# Editing a minibinder against a stress-response A/B barrel protein

Our target is a stress-response A/B barrel domain-containing protein from Serpula lacrymans var. lacrymans.

Target sequence: MTIHHIVLYKLLPEATEENLESIKNEVRLLGVKIPQIKEVKVGHSIFNPLGQGFDDGVIFVFDNEDDLNAYRVHEAHISYQQFSGPYLKDKLIFDIEVDD

Starting binder: LEEAFREIQAITRRYVPKYRGKSEAEIERLAREQAREIQRVKNRDPEHELKQFRYEVLLFIVRALAAGGGLSEKRRTRIVLLLMRNMGWDDLI

Here is the predicted structure of the unmutated complex.
Amino acid sequence: MTIHHIVLYKLLPEATEENLESIKNEVRLLGVKIPQIKEVKVGHSIFNPLGQGFDDGVIFVFDNEDDLNAYRVHEAHISYQQFSGPYLKDKLIFDIEVDD
Amino acid sequence: LEEAFREIQAITRRYVPKYRGKSEAEIERLAREQAREIQRVKNRDPEHELKQFRYEVLLFIVRALAAGGGLSEKRRTRIVLLLMRNMGWDDLI
């Protein structure tokens, strides 16, 4: 059983392609900085006609809920949110448990 | 420890073309300059300034709990989660 932490985000109009790539790089680095993250899945959005205006997303995988909670309050995660916040209009977070 | 540092550098160079060939310190400097440019455009947005203040408070709490010693990471995590819930700041985590 693993937890998949799904984060979708909307970019502000001011955000550039360089800003987006910086965000994705920082997200990849979270997977190295935070030992509780089992896997980080970073890509780019494809055609999403039912995506409700979200521009992109990321999936974090955790072994259990305790690891997810440690990530939520981890200094690196909080600093990442401060870094990325100026570029983001909105986020949707939805966590699921997967039988694997 | 040194392996984790090298991995961070490799990831940054591989996936961020603007940062290709740059040291970790230089990459961080460039990223901060870029974030500051966006932040200056938003300096007159009171909601944005309040949210940044809330993040600074959260970081202070996390760092203070870690520096105090004597608490496991699991217990510090629980304390922070409870504090954020009670303050109505769950949106930060």
């Amino acid at each position: 059983m693993t937890i998949h932490h799904i984060v979708l985000y909307k970019l502000l109009p001011e955000a550039t392609e360089e800003n987006l790539e910086s965000i994705k790089n920082e997200v990849r680095l979270l997977g190295v900085k935070i030992p509780q993250i089992k896997e980080v899945k970073v890509g780019h959005s494809i055609f999403n006609p039912l995506g409700q205006g979200f521009d992109d997303g990321v999936i974090f995988v955790f072994d259990n809920e305790d690891d997810l909670n440690a990530y939520r309050v981890h200094e690196a995660h909080i600093s990442y949110q401060q870094f990325s916040g100026p570029y983001l209009k909105d986020k949707l977070i939805f966590d699921i448990e997967v039988d694997d | 420890l040194e392996e984790a540092f090298r991995e961070i550098q490799a990831i940054t160079r591989r996936y961020v073309p603007k940062y290709r060939g740059k040291s970790e310190a230089e990459i961080e400097r460039l990223a901060r300059e870029q974030a500051r440019e966006i932040q200056r455009v938003k300096n007159r947005d009171p909601e944005h300034e309040l949210k940044q203040f809330r993040y600074e408070v959260l970081l202070f709490i996390v760092r203070a709990l870690a520096a105090g010693g004597g608490l496991s990471e699991k217990r510090r995590t629980r304390i922070v989660l409870l504090l954020m819930r009670n303050m109505g700041w769950d949106d930060l985590i």

Every structure and effect we discuss is a model's prediction, plausible but untested by experiment.

## D45P+K74L+L81M

We begin with D45P+K74L+L81M, which is predicted to bind far better than the starting binder. On the binder's fourth helix, Lys74 forms a salt bridge with target Asp66, whereas Leu74 simply packs against it. Leu81 touches target Asn69 and Val73, and the more flexible Met81 rests on Asn69. Position 45, in a loop, has no lasting target contact either way, though proline may stiffen that loop. The pose also shifts, so we cannot credit any one edit. This variant becomes the parent sequence, our running best.

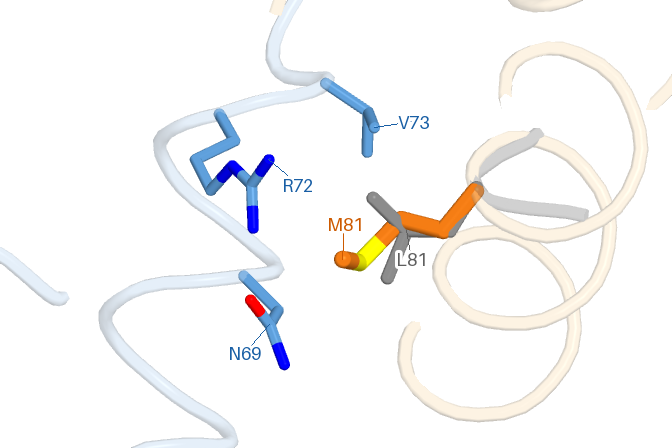
L81M near target Asn69, Arg72 and Val73, with the old side chain gray, the new one orange and target residues blue. Here and below, any dashes link polar atoms that lie close in one sampled model; the description keeps to bonds found in a majority of the models.

## L58V+L59F

With L58V+L59F, we see a large predicted loss. Both positions lie on the binder's third helix, and both still touch target Ile78. But Phe59 gives up the leucine's contact with target Glu75, and binder Ile93 leaves target Val73. A shorter side chain beside a rigid ring may fit this surface less well than the leucine pair. We keep the parent sequence.

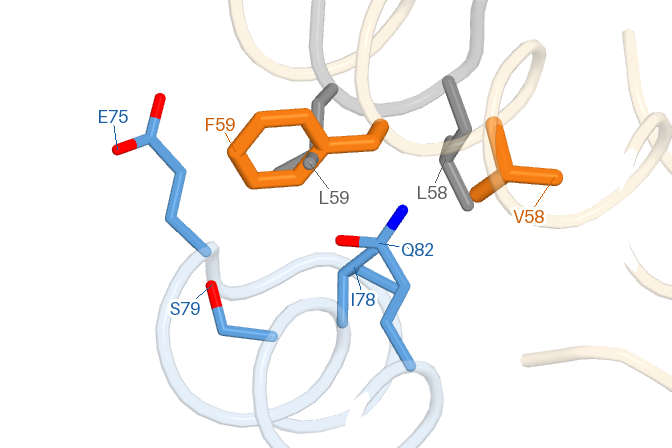
L58V and L59F beside target Glu75, Ile78, Ser79 and Gln82.

## Y55I+R63G+T77V

The calculation strongly disfavors Y55I+R63G+T77V. In the parent sequence, Tyr55 lies against target Gln81 and Gln82, Arg63 pairs with target Glu75, and Thr77 sits among target Asn69, Ala70 and Val73. The variant loses an aromatic ring, a positive charge and a hydroxyl at once, and cannot be placed reliably on the target. Any of these could matter, and we drop them all.

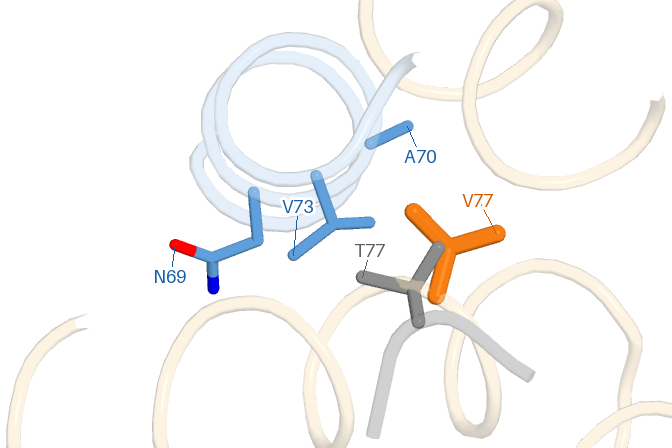
T77V, laid onto the parent pose, with target Asn69, Ala70 and Val73.

## E56I+L92F

Next comes E56I+L92F, which underperforms in silico. Glu56, on the third helix, hydrogen-bonds to target Gln82; isoleucine has no polar group to do so and only grazes it. In the binder's tail, Phe92 keeps the backbone hydrogen bond to target Gln81, while Ile93 slips off target Val73. The missing polar contact is a plausible cause, and the parent sequence stands.

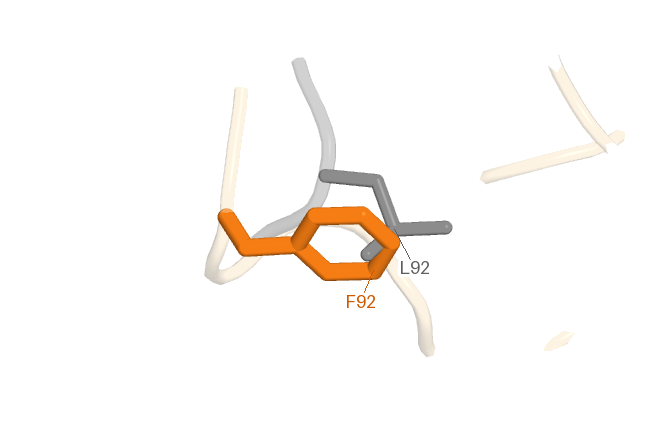
L92F, with no target residue close enough to be drawn.

## R63L+I93S

R63L+I93S is predicted to bind much worse. Leucine cannot replace Arg63's salt bridge to target Glu75. At the binder's C-terminus, Ile93 packs against target Arg72 and Val73 and hydrogen-bonds to Arg72 through its backbone; serine offers far less packing surface. With no dependable pose to inspect, we can only suspect these changes, and neither is kept.

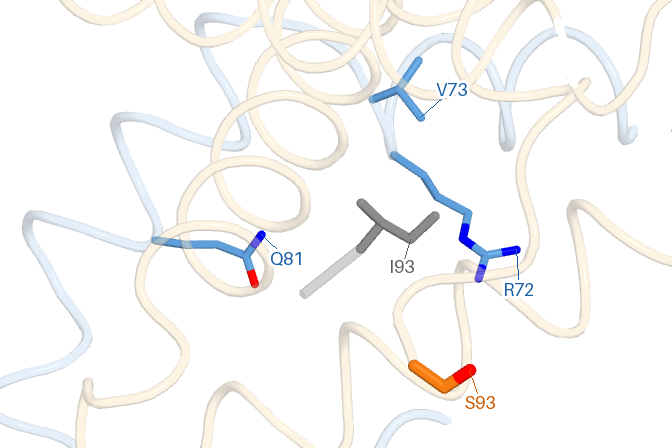
I93S, overlaid on the parent pose, near target Arg72, Val73 and Gln81.

## E73R+R78W

For E73R+R78W, the predicted loss is large. Binder Glu73, on the fourth helix, hydrogen-bonds to Gln36 in a target loop, while binder Arg78 has no regular partner on the target. The edits reverse one charge and swap another for a bulky ring, and the model finds no convincing arrangement. Perhaps Gln36 needs the acceptor that glutamate supplies. We set the variant aside.

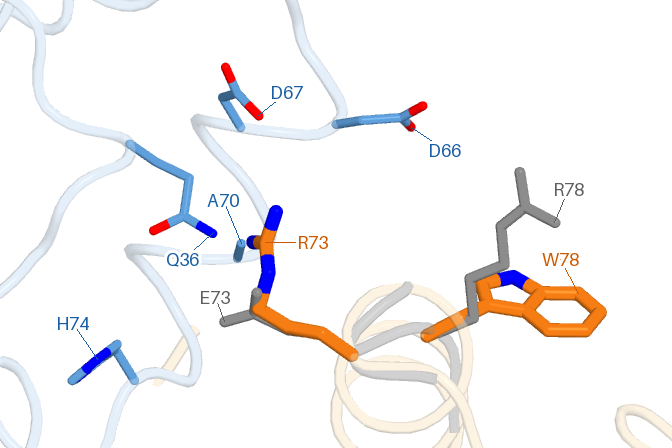
E73R and R78W, laid onto the parent pose, with target Gln36, Asp66, Asp67, Ala70 and His74.

## L58M+R63I+R78S

L58M+R63I+R78S also underperforms badly in silico and is discarded. Methionine replaces a leucine that rests on target Ile78, serine replaces the unengaged binder Arg78, and isoleucine removes the charge facing target Glu75. The pose is uncertain. Removing Arg63 recurs in such losses, which makes it a suspect, though it never changes alone.

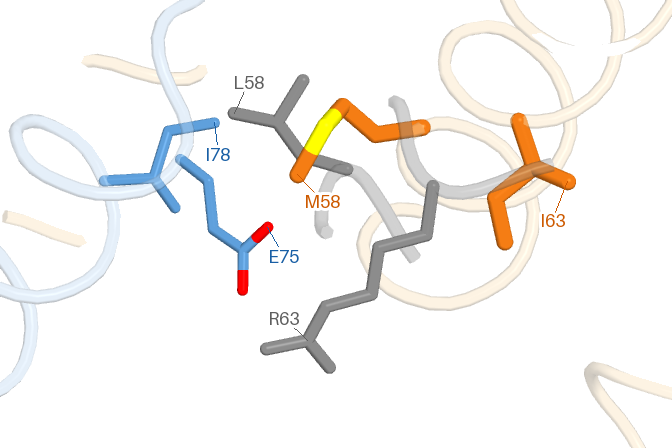
R63I and L58M, overlaid on the parent pose, beside target Glu75 and Ile78.

## Y55A+L74T

Now consider Y55A+L74T, which the calculation disfavors by a wide margin. Ala55 still touches target Gln82 but no longer reaches Gln81, as the tyrosine does. Thr74 loses the leucine's hold on target Asp66, and binder Ile93 comes away from target Val73. Both new side chains seem too short to span the gap, so the parent sequence remains.

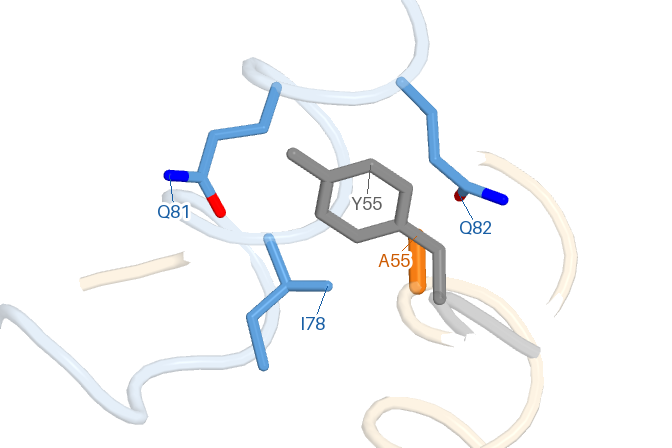
Y55A facing target Ile78, Gln81 and Gln82.

## E56L+M81A+L92I

A large predicted loss follows from E56L+M81A+L92I. Leucine cannot make Glu56's hydrogen bond to target Gln82, and alanine removes most of the methionine that leans on target Asn69. Isoleucine adds branching next to the backbone that bonds to target Gln81. No trustworthy pose emerges to separate these possibilities, and we carry nothing forward.

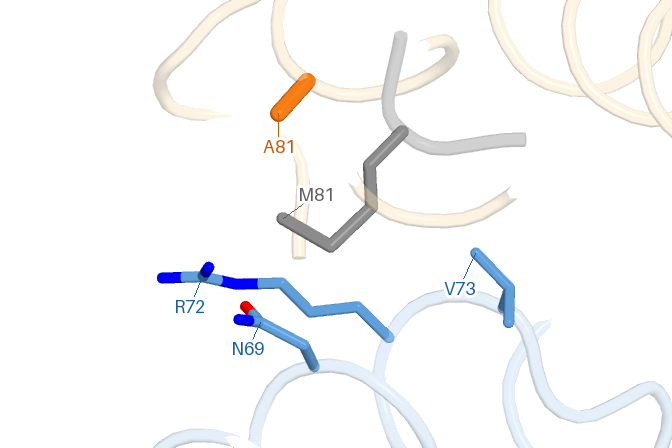
M81A near target Asn69, Arg72 and Val73.

## V62Y+E73H

The variant V62Y+E73H is predicted to bind far worse. Val62, on the third helix, only brushes target Val73 and Ile78, and a tyrosine there may be too large. Histidine, meanwhile, changes the reach and charge of the binder residue that bonds to target Gln36. The complex is too uncertain to confirm either idea, so we stay with the parent sequence.

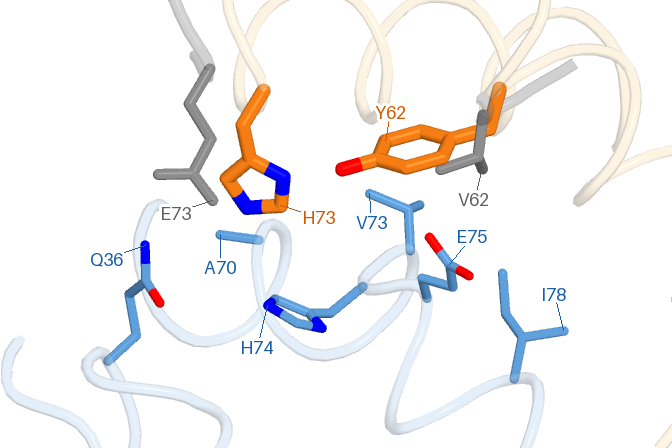
E73H and V62Y, laid onto the parent pose, with target Gln36, Val73, Glu75 and Ile78 among the surrounding residues.

## T77M+V80F+L92Q

T77M+V80F+L92Q is heavily disfavored by the calculation. Binder Thr77 and Val80 both sit against target Val73, and enlarging them together could push the fourth helix away. Gln92 makes the tail more polar where its backbone meets target Gln81. Crowding is only a guess, since the binder has no reliable placement, and the edits are dropped.

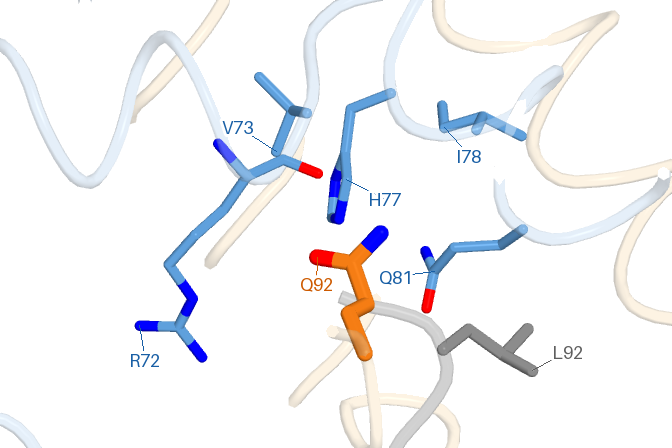
L92Q, overlaid on the parent pose, near target Arg72, Val73, His77, Ile78 and Gln81.

## Q52N+I93L

With Q52N+I93L, predicted binding is essentially unchanged. Position 52, on the third helix, skims target Gln82 with either amide. Leu93 still packs on target Arg72 but gives up the backbone hydrogen bond and the contact with target Val73. Those interactions therefore appear dispensable here. Without a gain, we keep the parent sequence.

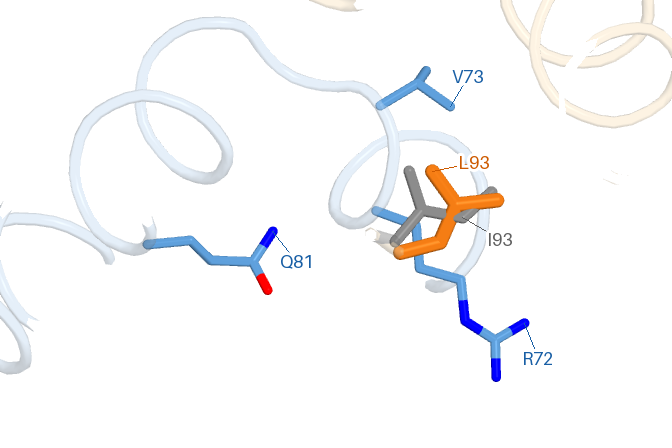
I93L beside target Arg72, Val73 and Gln81.

## K18L+I93R

Turning to K18L+I93R, we find that it outperforms the parent sequence in silico. Lys18, on the first helix, pairs with target Glu18 in the starting design, but by now neither lysine nor leucine holds a contact there. Arg93 packs on target Arg72, without the isoleucine's backbone bond or Val73 contact, and binder Leu58 leaves target Ile78. Arginines can stack, but this also brings like charges together, and the contacts do not explain the gain. Both edits enter the new parent sequence.

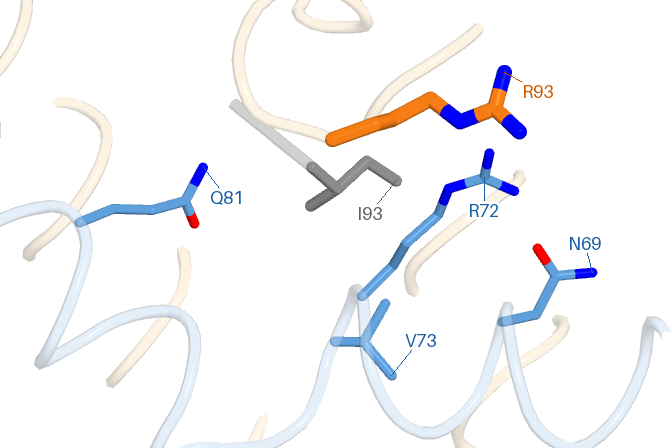
I93R near target Asn69, Arg72, Val73 and Gln81.

## R63S+E73K+R93Q

R63S+E73K+R93Q brings a steep predicted loss. Ser63 no longer engages target Glu75, Lys73 only grazes target Gln36, and binder Thr77 loses target Ala70. Gln93 looks attractive locally: it removes the like-charge pairing, hydrogen-bonds to target Arg72 and adds a backbone bond to target Gln81. If these help, they apparently cannot offset the other changes. The parent sequence stays.

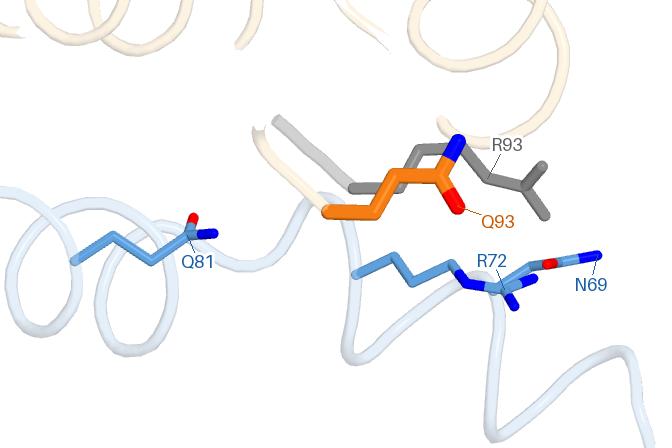
R93Q with target Asn69, Arg72 and Gln81.

## E56S+T77I+R93N

The model predicts that E56S+T77I+R93N binds much worse. Ser56 preserves the hydrogen bond to target Gln82, Ile77 keeps the threonine's neighbors, and Asn93 packs on target Arg72 while adding backbone bonds to target Gln81 and Lys91. Binder Gln52 and Leu58 gain contacts too. But binder Glu73 releases target Gln36, and Leu74 releases target Asp66. Perhaps the larger isoleucine lifts that end of the fourth helix. We do not adopt the variant.

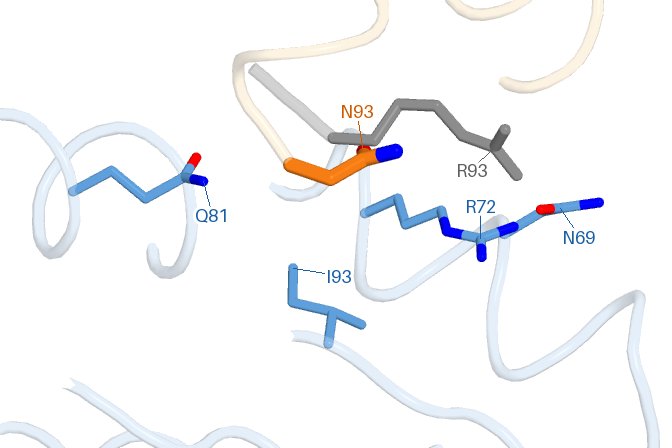
R93N near target Asn69, Arg72, Gln81 and Ile93.

## A10R+E56T+L74K

For A10R+E56T+L74K, the calculation shows no clear preference. Position 10, on the first helix, stays out of steady contact. Thr56 maintains the hydrogen bond to target Gln82, and Lys74 restores the salt bridge to target Asp66. Binder Gln52, Tyr55 and Leu58 pick up interactions with target Gln82, Gln81 and Ile78, respectively, without a net benefit. The result suggests that Leu74 need not have driven our earliest gain. We retain the parent sequence.

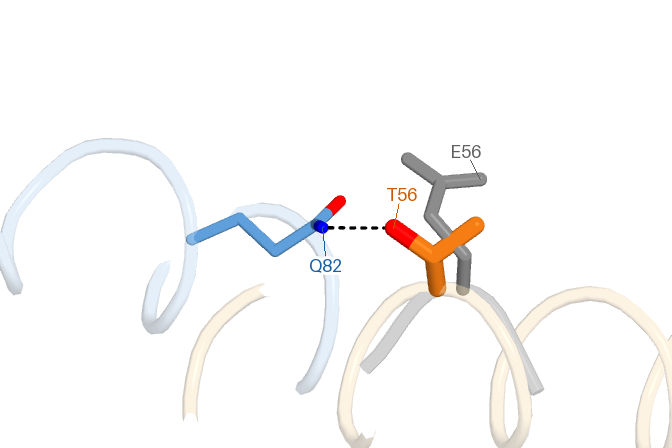
E56T facing target Gln82.

## L18K+T77I+R93Q

In silico, L18K+T77I+R93Q underperforms markedly and is not kept. Lys18 finds no stable partner, Gln93 hydrogen-bonds to target Arg72, and Ile77 still lies on target Asn69, Ala70 and Val73. Yet binder Glu56, Glu73 and Leu74 lose target Gln82, Gln36 and Asp66, respectively. Gln36 and Asp66 are lost in both variants carrying T77I, hinting that isoleucine is too bulky, although both also replace Arg93.

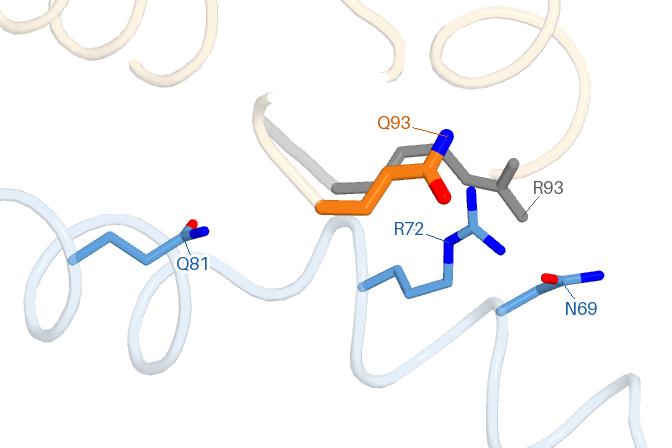
R93Q beside target Asn69, Arg72 and Gln81.

## R63K+M84V

R63K+M84V gives a large predicted loss. Lys63 keeps both the packing and the salt bridge with target Glu75, while Val84, on the fourth helix, loses the methionine's light touch on target Val73. Binder Thr77 leaves target Ala70, and the tail rearranges: Asp91 takes over the backbone bond to target Gln81, Leu92 meets target Ile78, and Arg93 reaches target Ile93. Preserving the charge at 63 does not protect this variant, though we cannot tell which edit is responsible. The parent sequence holds.

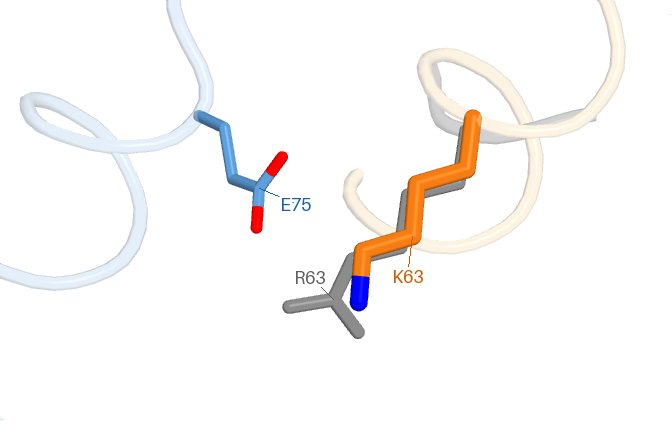
R63K facing target Glu75.

## What this target wants from a binder

The best design overall carries K18L+D45P+K74L+L81M+I93R. It is predicted to bind far better than the starting binder, with a confidently modelled interface.

Final binder: LEEAFREIQAITRRYVPLYRGKSEAEIERLAREQAREIQRVKNRPPEHELKQFRYEVLLFIVRALAAGGGLSELRRTRIVMLLMRNMGWDDLR

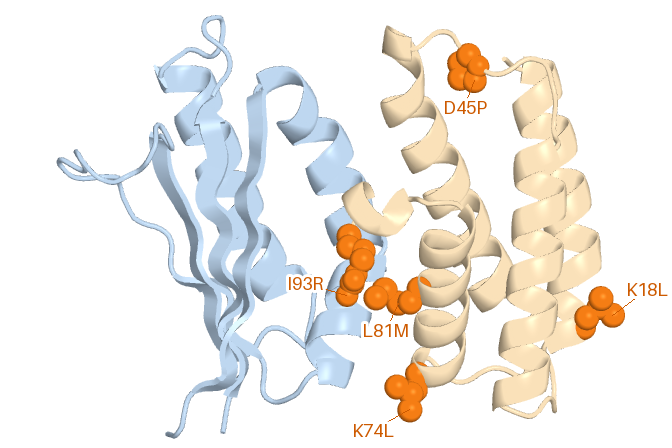
The whole final complex, with the target pale blue, the binder pale orange and the side chains that differ from the start as orange spheres.

The predictions favor a binder that lays its third and fourth helices and its tail against the target's helical surface from Asp66 to Gln82. Since the edits always come in groups, each preference is an inference.

On the third helix, they favor a broad ring at 55, where tyrosine covers target Ile78, Gln81 and Gln82, and leucine at 59 against target Glu75 and Ile78. Position 56 suits a hydrogen-bonding partner for target Gln82, such as glutamate or threonine. Arginine is preferred at 63, opposite target Glu75; every variant replacing it, even with lysine, is strongly disfavored.

On the fourth helix, the model prefers glutamate at 73 for target Gln36, and leucine or lysine at 74 to reach target Asp66. Compact Thr77 and Val80 sit against target Val73, and in the final model Met81 packs on target Arg72 and Val73. In the tail, the backbone of Leu92 bonds to target Gln81, and a sizable side chain at 93 lies against target Arg72, with arginine in the best design.

The predictions argue against shrinking binder Tyr55, making position 56 nonpolar, removing the acid at 73, or adding bulk at 62, 77 and 80. They also give no reason to chase extra hydrogen bonds in the tail, since variants that gain them while loosening the helices' contacts are predicted to bind much worse.